# Nanobody variants against a bacterial NUDIX hydrolase

The target is a bacterial NUDIX hydrolase, from an enzyme family that typically cleaves nucleoside diphosphate derivatives.

Target sequence: MLREISAGAVVVRKAPNGWEMAVIEPQREAHDSGKAAQSDKKRQKQVLALPKGLVDPGEKPEETALREVREETGISGVKLAKLTDIKYMYVRTWGDNQRVFKIVSFYLLRYESGEIDEIAQDMRIEVTRALWIPLGGAERKLAYRGERDVVRLAQKYLESHPQEAH

Starting nanobody: QVQLQESGGGLVQAGGSLRLSCAASGFIRRFNWIGWYRQAPGKEREFVAAILYRGITWYADSVKGRFTISRDNAKNTVYLQMNSLKPEDTAVYYCAALYDRNGPQRDYWGQGTQVTVSS

Computed backbone of the complex, before any changes:
Amino acid sequence: MLREISAGAVVVRKAPNGWEMAVIEPQREAHDSGKAAQSDKKRQKQVLALPKGLVDPGEKPEETALREVREETGISGVKLAKLTDIKYMYVRTWGDNQRVFKIVSFYLLRYESGEIDEIAQDMRIEVTRALWIPLGGAERKLAYRGERDVVRLAQKYLESHPQEAH
Amino acid sequence: QVQLQESGGGLVQAGGSLRLSCAASGFIRRFNWIGWYRQAPGKEREFVAAILYRGITWYADSVKGRFTISRDNAKNTVYLQMNSLKPEDTAVYYCAALYDRNGPQRDYWGQGTQVTVSS
């Protein structure tokens, strides 16, 4: 069984109306590019996710999370805490049908610098755009159950560490 | 959109060698898996070789010891070195990539390149 390791982050900033977090809108698959797709703008906004990516050789998961945030969202942050690991299994499509054990390490980062959605054109293959959303209720906007749990952990962390709001 | 383009196919005598290339748009390091399949006339498409994001390689039993998969991240290219070719290696060779990020698992396919091994 193969192991595949990724890392990602909840990046937060303090705004006048409370905390906000960074999300990405992943690029849709090529087979979705039919004529019907151009009329369904509301469906395009329903898929939001946390920035994350594969851990490169020689990289620690924490370093990956920082790099992937920069690459996928254009912003930089500093680590506040590790939130959790999300674990699951999947099967590679046709060929050897190898089972893969996937681990995604998630970190809480405080926004430091950069303009959101200022990302390289090469990255648009993966990311349609990046944006800030309110942290309150954000878990309901994310497409994936594991990432919703990660956001709840981030919310809990900030509630128990009110000094981060200053 | 990910695009894959194969090159390097052709006609070669049994015992000879060819090197296939697969050029990818975008960052090749971001694929979970990239590799090669082949399809001979009248047969189903079969797995040949793959390389994972960490450099781990996989081979079909029929090609172990004869074929070597490698990659060059700077050129966004994956290579298949095919040595000791046999007539049964004759097929259209397809580059394929697996992408499992933020959604359903997605497969991308090239157009294919013909390899013909004459006896």

The site on the target spans an acidic patch on helices (E68, E71, E72, E126), strand residues such as E4, L54 and Y90, and loops carrying R92, W94 and Y144. Residues are numbered sequentially along each chain, without an antibody numbering scheme.

Each design makes replacements in the baseline, the best binder so far, and is compared with it. All structures and binding effects are computed, not measured, and may be mistaken.

## 1. Y53→M

Q: How does predicted affinity change with Y53→M in CDR2?

A: It falls, and the starting design remains the baseline. Methionine gives up an aromatic ring and a hydroxyl, but neither binder is placed reliably enough to show what they touch.

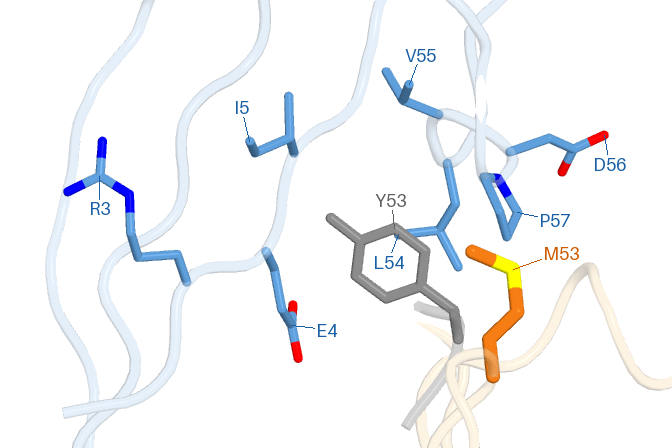
Y53→M near target E4, I5 and L54, with the old side chain gray, the new one orange and target residues blue. Here and below, any dashes link polar atoms that lie close in one sampled model; a bond that most other predictions lack is treated as absent in the text.

## 2. N102→P

Q: Does N102→P in CDR3 reduce predicted affinity?

A: Yes, it does, so N102 stays. Proline removes a polar amide and restricts the backbone, which may not suit this loop. Both binding modes are too uncertain to confirm that.

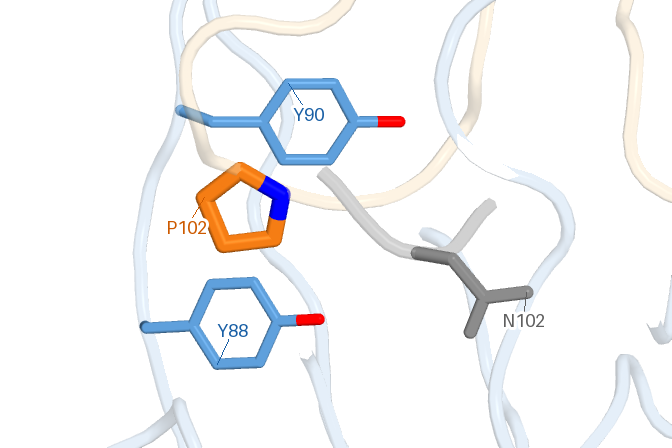
N102→P near target Y88 and Y90, with the old binder laid onto the new pose.

## 3. R29→Q and Y99→H

Q: Do R29→Q in CDR1 and Y99→H in CDR3 push predicted affinity up or down?

A: Down, and neither is kept. One removes a positive charge and the other shrinks an aromatic ring. No trustworthy contacts explain the loss, and either could be responsible.

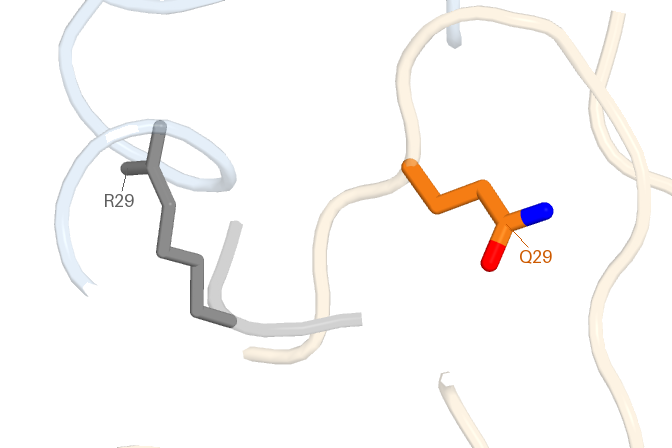
R29→Q, with the old binder laid onto the new pose and no target residue close enough to draw.

## 4. N102→D

Q: Is N102→D in CDR3 expected to impair binding?

A: Yes, predicted binding is impaired, and the baseline stands. Aspartate keeps roughly the shape of asparagine, so its negative charge may be the problem, though neither model settles where the residue lies.

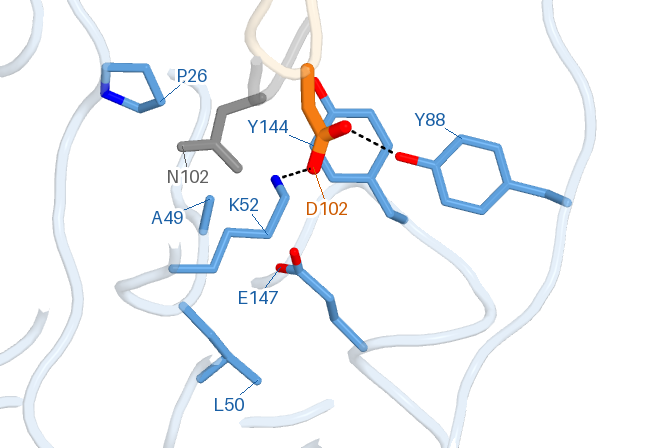
N102→D near target K52, Y144 and E147.

## 5. R29→S

Q: What is the expected affinity change for R29→S in CDR1?

A: A decrease, so R29 stays. This single replacement suggests that arginine's reach or charge is useful here, although neither complex is clear enough to identify a partner.

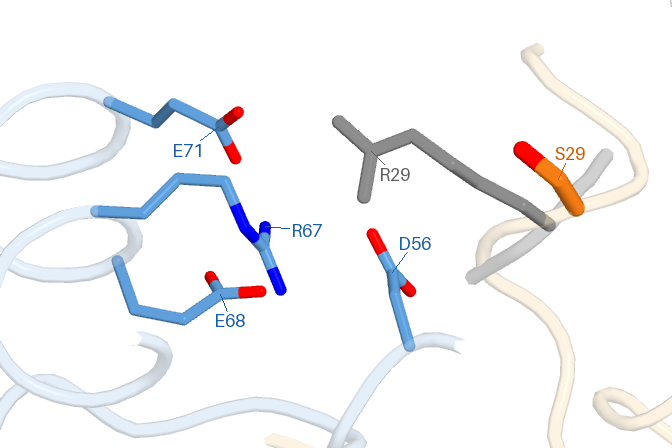
R29→S near target D56, R67, E68 and E71.

## 6. D100→Y

Q: What happens to predicted affinity with D100→Y in CDR3?

A: It falls, and the replacement is dropped. A small acid becomes a bulky aromatic residue, but the binder's placement is unresolved before and after, so contacts offer no explanation.

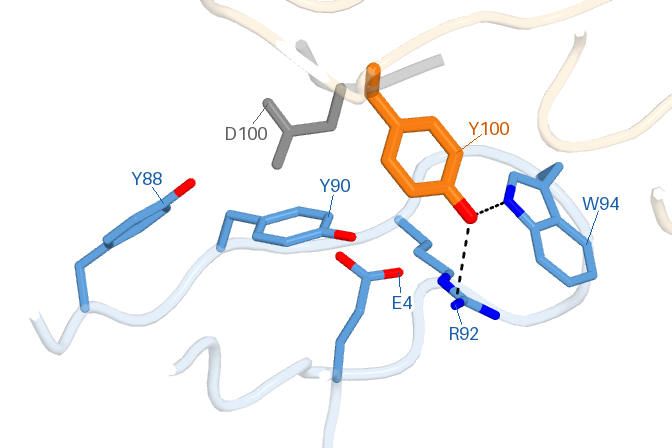
D100→Y near target Y88, Y90, R92 and W94.

## 7. R54→D and D100→V

Q: Do R54→D in CDR2 and D100→V in CDR3 reduce predicted affinity?

A: No, they raise it greatly, and this design becomes the baseline. The binder now adopts a well-defined pose. Its V100 rests against target Y90, while its D54 only grazes target P57.

A compact nonpolar side chain plausibly suits that tyrosine ring better than an acid does. Removing the acid is apparently not enough, since D100→Y does that too. The charge reversal at binder position 54 may also matter, so the credit belongs to the pair.

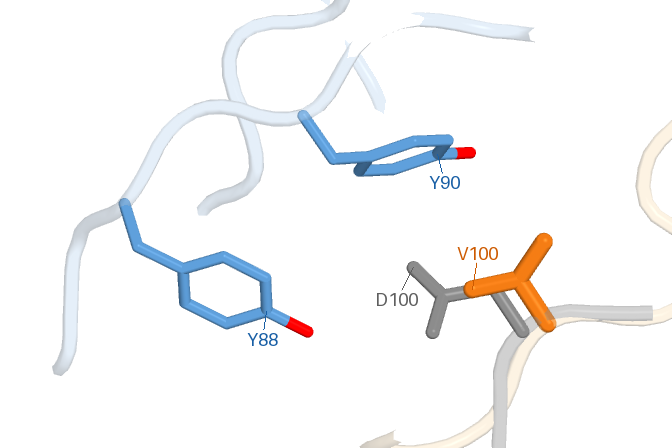
D100→V beside target Y88 and Y90.

## 8. R30→I

Q: Would you expect R30→I in CDR1 to move affinity up or down?

A: Sharply down, by prediction, so R30 stays. In the baseline, this arginine forms salt bridges with target E68, E71, E72 and E126 and lies against M123. These attractions appear to outweigh the like charge of nearby target R67. Isoleucine offers the acidic patch no countercharge, which may be why the variant has no reliable pose.

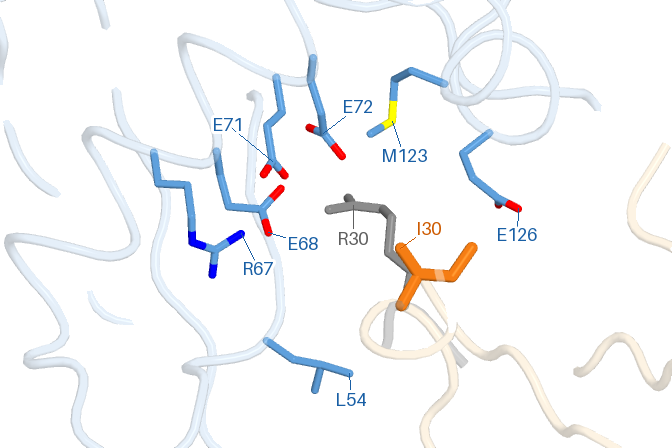
R30→I among target E68, E71, E72, M123 and E126.

## 9. Q105→E and D107→E

Q: Do Q105→E and D107→E, both in CDR3, impair modelled binding?

A: Yes, severely, and both are discarded. Binder E105 preserves glutamine's packing against target R92 and T93 and its hydrogen bonds to T93, but loses the bond to the V91 backbone. Glutamate lacks the amide hydrogen that a backbone carbonyl could accept, a possible cause.

Binder D107 only skims target H31 and W94, whereas E107 packs and hydrogen-bonds with W94. Binder R101 also gains a bond to the target K52 backbone. Added contacts evidently do not guarantee a better design, and the changes do not fully explain so large a drop.

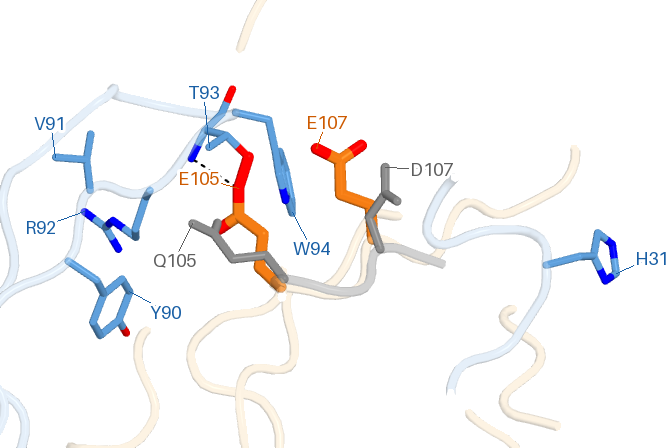
Q105→E and D107→E beside target V91, R92, T93 and W94.

## 10. G26→D and F27→Y

Q: What affinity change is expected from G26→D and F27→Y in CDR1?

A: A large decrease, leaving the baseline unchanged. Binder G26 lightly brushes target I125, and binder F27 sits against target D122 and M123. After the replacements, the binder cannot be placed with confidence. Lost glycine flexibility, a new acid near an acidic surface, or the added hydroxyl could each contribute.

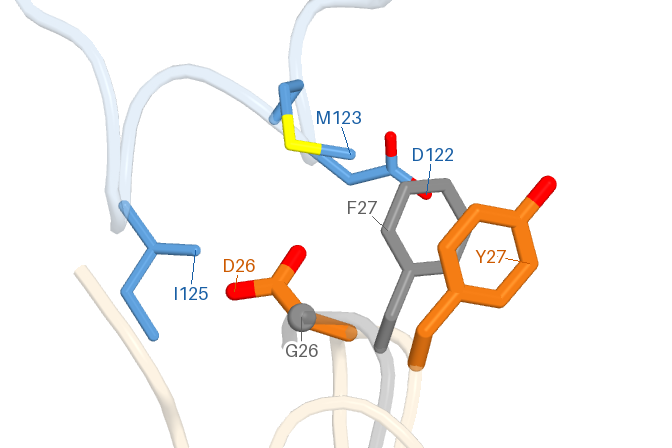
G26→D and F27→Y near target D122, M123 and I125.

## 11. Y53→F and W58→H

Q: How does predicted affinity respond to Y53→F and W58→H in CDR2?

A: It falls steeply, so neither is kept. Binder F53 still lies against target E4 and L54 but, lacking the hydroxyl, loses tyrosine's hydrogen bond to the I5 backbone. Binder W58 packs against target L2 and Q98, whereas the smaller H58 scarcely reaches target D96. Both losses are plausible causes, and this design cannot separate them.

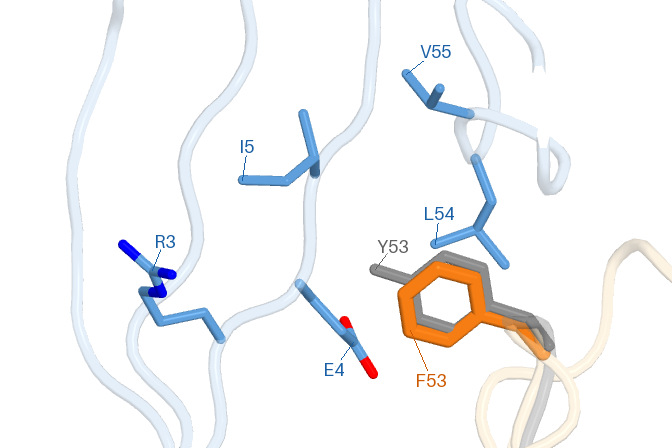
Y53→F beside target E4, I5 and L54.

## 12. V100→I and R101→Q

Q: Do V100→I and R101→Q in CDR3 lower predicted affinity?

A: Yes, and the baseline holds. Binder I100 meets target Y90 just as valine does. Binder Q101 keeps its backbone hydrogen bond to target K52 and touches L54, but loses arginine's salt bridge to E72, bond to the L50 backbone and packing against P26 and K52.

Elsewhere, binder F47 gains contact with target D96, binder N102 shifts from target Y144 to I24 and P26, and binder Q105 loses contacts with target V91 and R92. Losing arginine seems the likelier cause, though it is not tested alone.

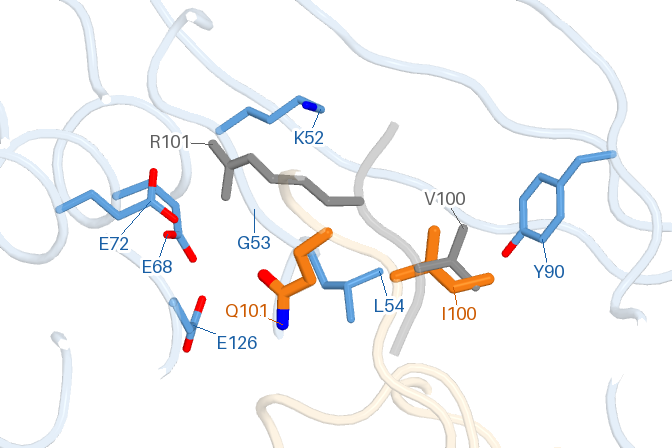
R101→Q and V100→I near target K52, L54, E72 and Y90.

## 13. D54→Y and N102→Y

Q: Which way do D54→Y in CDR2 and N102→Y in CDR3 push predicted affinity?

A: Down, so both are dropped. Binder Y54 remains peripheral, glancing off target R3 as well as P57. Binder N102 packs against target Y144, and Y102 extends that packing to P26, A49 and K52. It also hydrogen-bonds to the target L50 backbone and, through its own backbone, to Y144.

Meanwhile, binder W58, R101 and Q105 lose their packing against target L2, P26 and R92, respectively. The larger ring may gain its contacts at the expense of other residues.

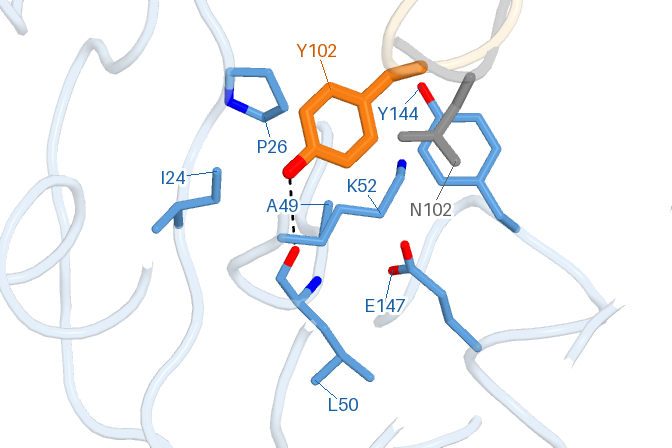
N102→Y among target P26, A49, L50, K52 and Y144.

## 14. W33→E and Y99→L

Q: Are W33→E in CDR1 and Y99→L in CDR3 predicted to impair binding?

A: No, predicted binding improves, and both enter the baseline. Binder W33 lies against target R92 and W94, while E33 keeps the W94 contact and forms a salt bridge with R92. Binder L99 still packs against target E126 but gives up tyrosine's hydrogen bond to it.

Binder R106 gains contact with target Q27 and a bond to the I125 backbone. Binder R101 now bonds to the backbone of target K52 instead of reaching that residue through its own backbone. Binder N32 loses packing against target E4, and binder Y37 loses a bond to the target G95 backbone. The new charge pair is an appealing explanation, but neither replacement is isolated.

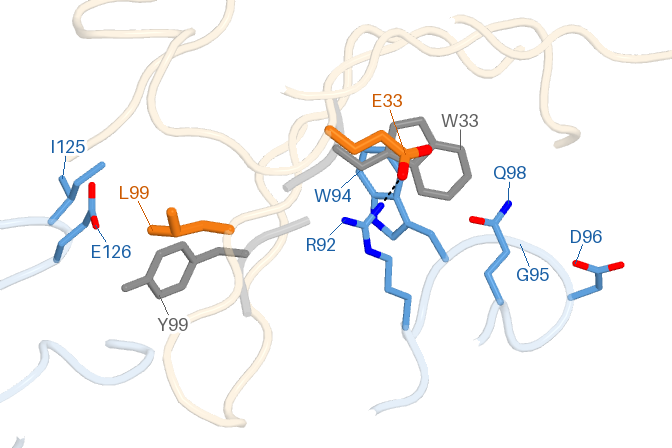
W33→E and Y99→L near target R92, W94 and E126.

## 15. R106→F

Q: What is the expected affinity change for R106→F in CDR3?

A: A decrease, so R106 stays. Phenylalanine leans on target E29 in place of Q27 and loses the hydrogen bond to the I125 backbone. Binder L52 also loses contact with target L2. This polar edge probably suits a long hydrogen-bond donor better than a nonpolar ring.

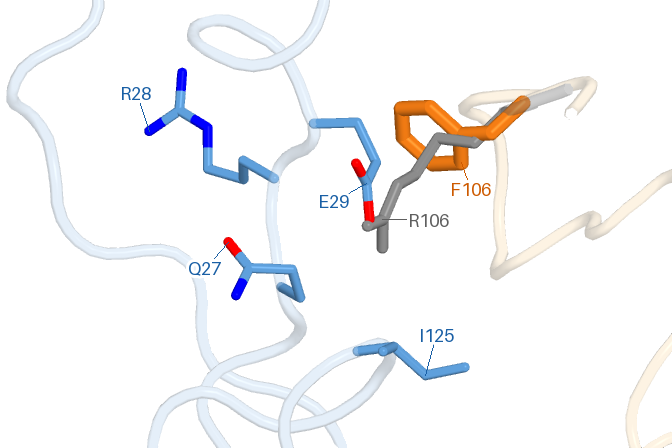
R106→F near target Q27, E29 and I125.

## 16. P104→V

Q: How does predicted affinity change with P104→V in CDR3?

A: It rises, and V104 joins the baseline. Proline makes no consistent target contact, valine only brushes target Y144, and binder L52 loses its packing against target L2. These contacts do not explain the gain. Releasing proline's backbone constraint may let the loop settle more comfortably.

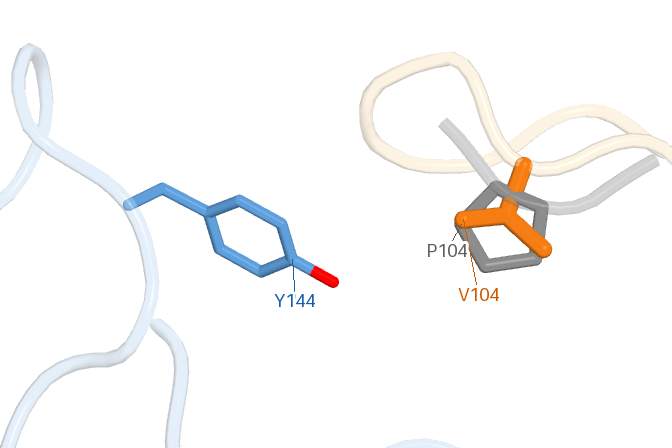
P104→V beside target Y144.

## The best design overall

Design 16 ranks highest, with far better predicted binding than the start and a confidently modelled interface. It carries W33→E, R54→D, Y99→L, D100→V and P104→V.

Final sequence: QVQLQESGGGLVQAGGSLRLSCAASGFIRRFNEIGWYRQAPGKEREFVAAILYDGITWYADSVKGRFTISRDNAKNTVYLQMNSLKPEDTAVYYCAALLVRNGVQRDYWGQGTQVTVSS

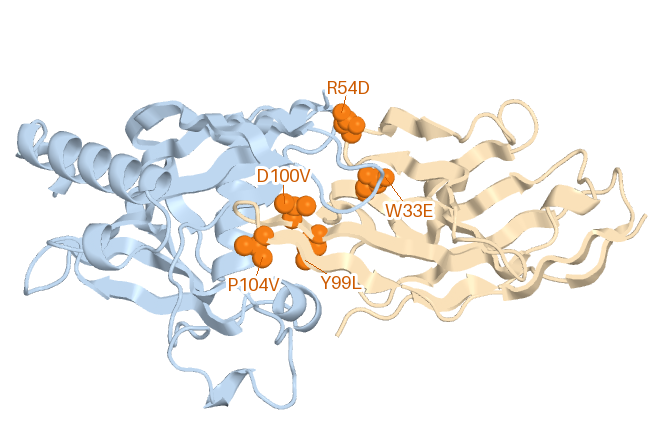
The whole final complex, with the target pale blue, the binder pale orange and side chains that differ from the start as orange spheres.

## What this target wants from a binder

The predictions favor arginines facing the acidic patch. Binder R30 pairs with target E68, E71, E72 and E126, binder R29 with target D56 and E71, and binder R101 with target E72 and E126. Single replacements support the first two, especially R30. Opposite target R92, the favored design places an acid, binder E33.

Modest nonpolar side chains appear to suit CDR3, with binder V100 against target Y90, binder L99 against target E126, and valine preferred to proline at binder position 104. Binder Y37, A96, L98 and W109 gather around target W94, though none is varied here. Binder F27 and W58 add aromatic packing elsewhere.

The favored design also retains binder Y53, Q105 and R106, which can donate hydrogen bonds to the target backbone. Its small, neutral N102 bonds to target K52 and E147.

The predictions argue against removing those arginines, putting proline or aspartate at 102, or assuming that a larger ring or an extra contact will help. They also strongly disfavor G26→D with F27→Y, Y53→F with W58→H, and Q105→E with D107→E, although the responsibility within each pair remains unresolved.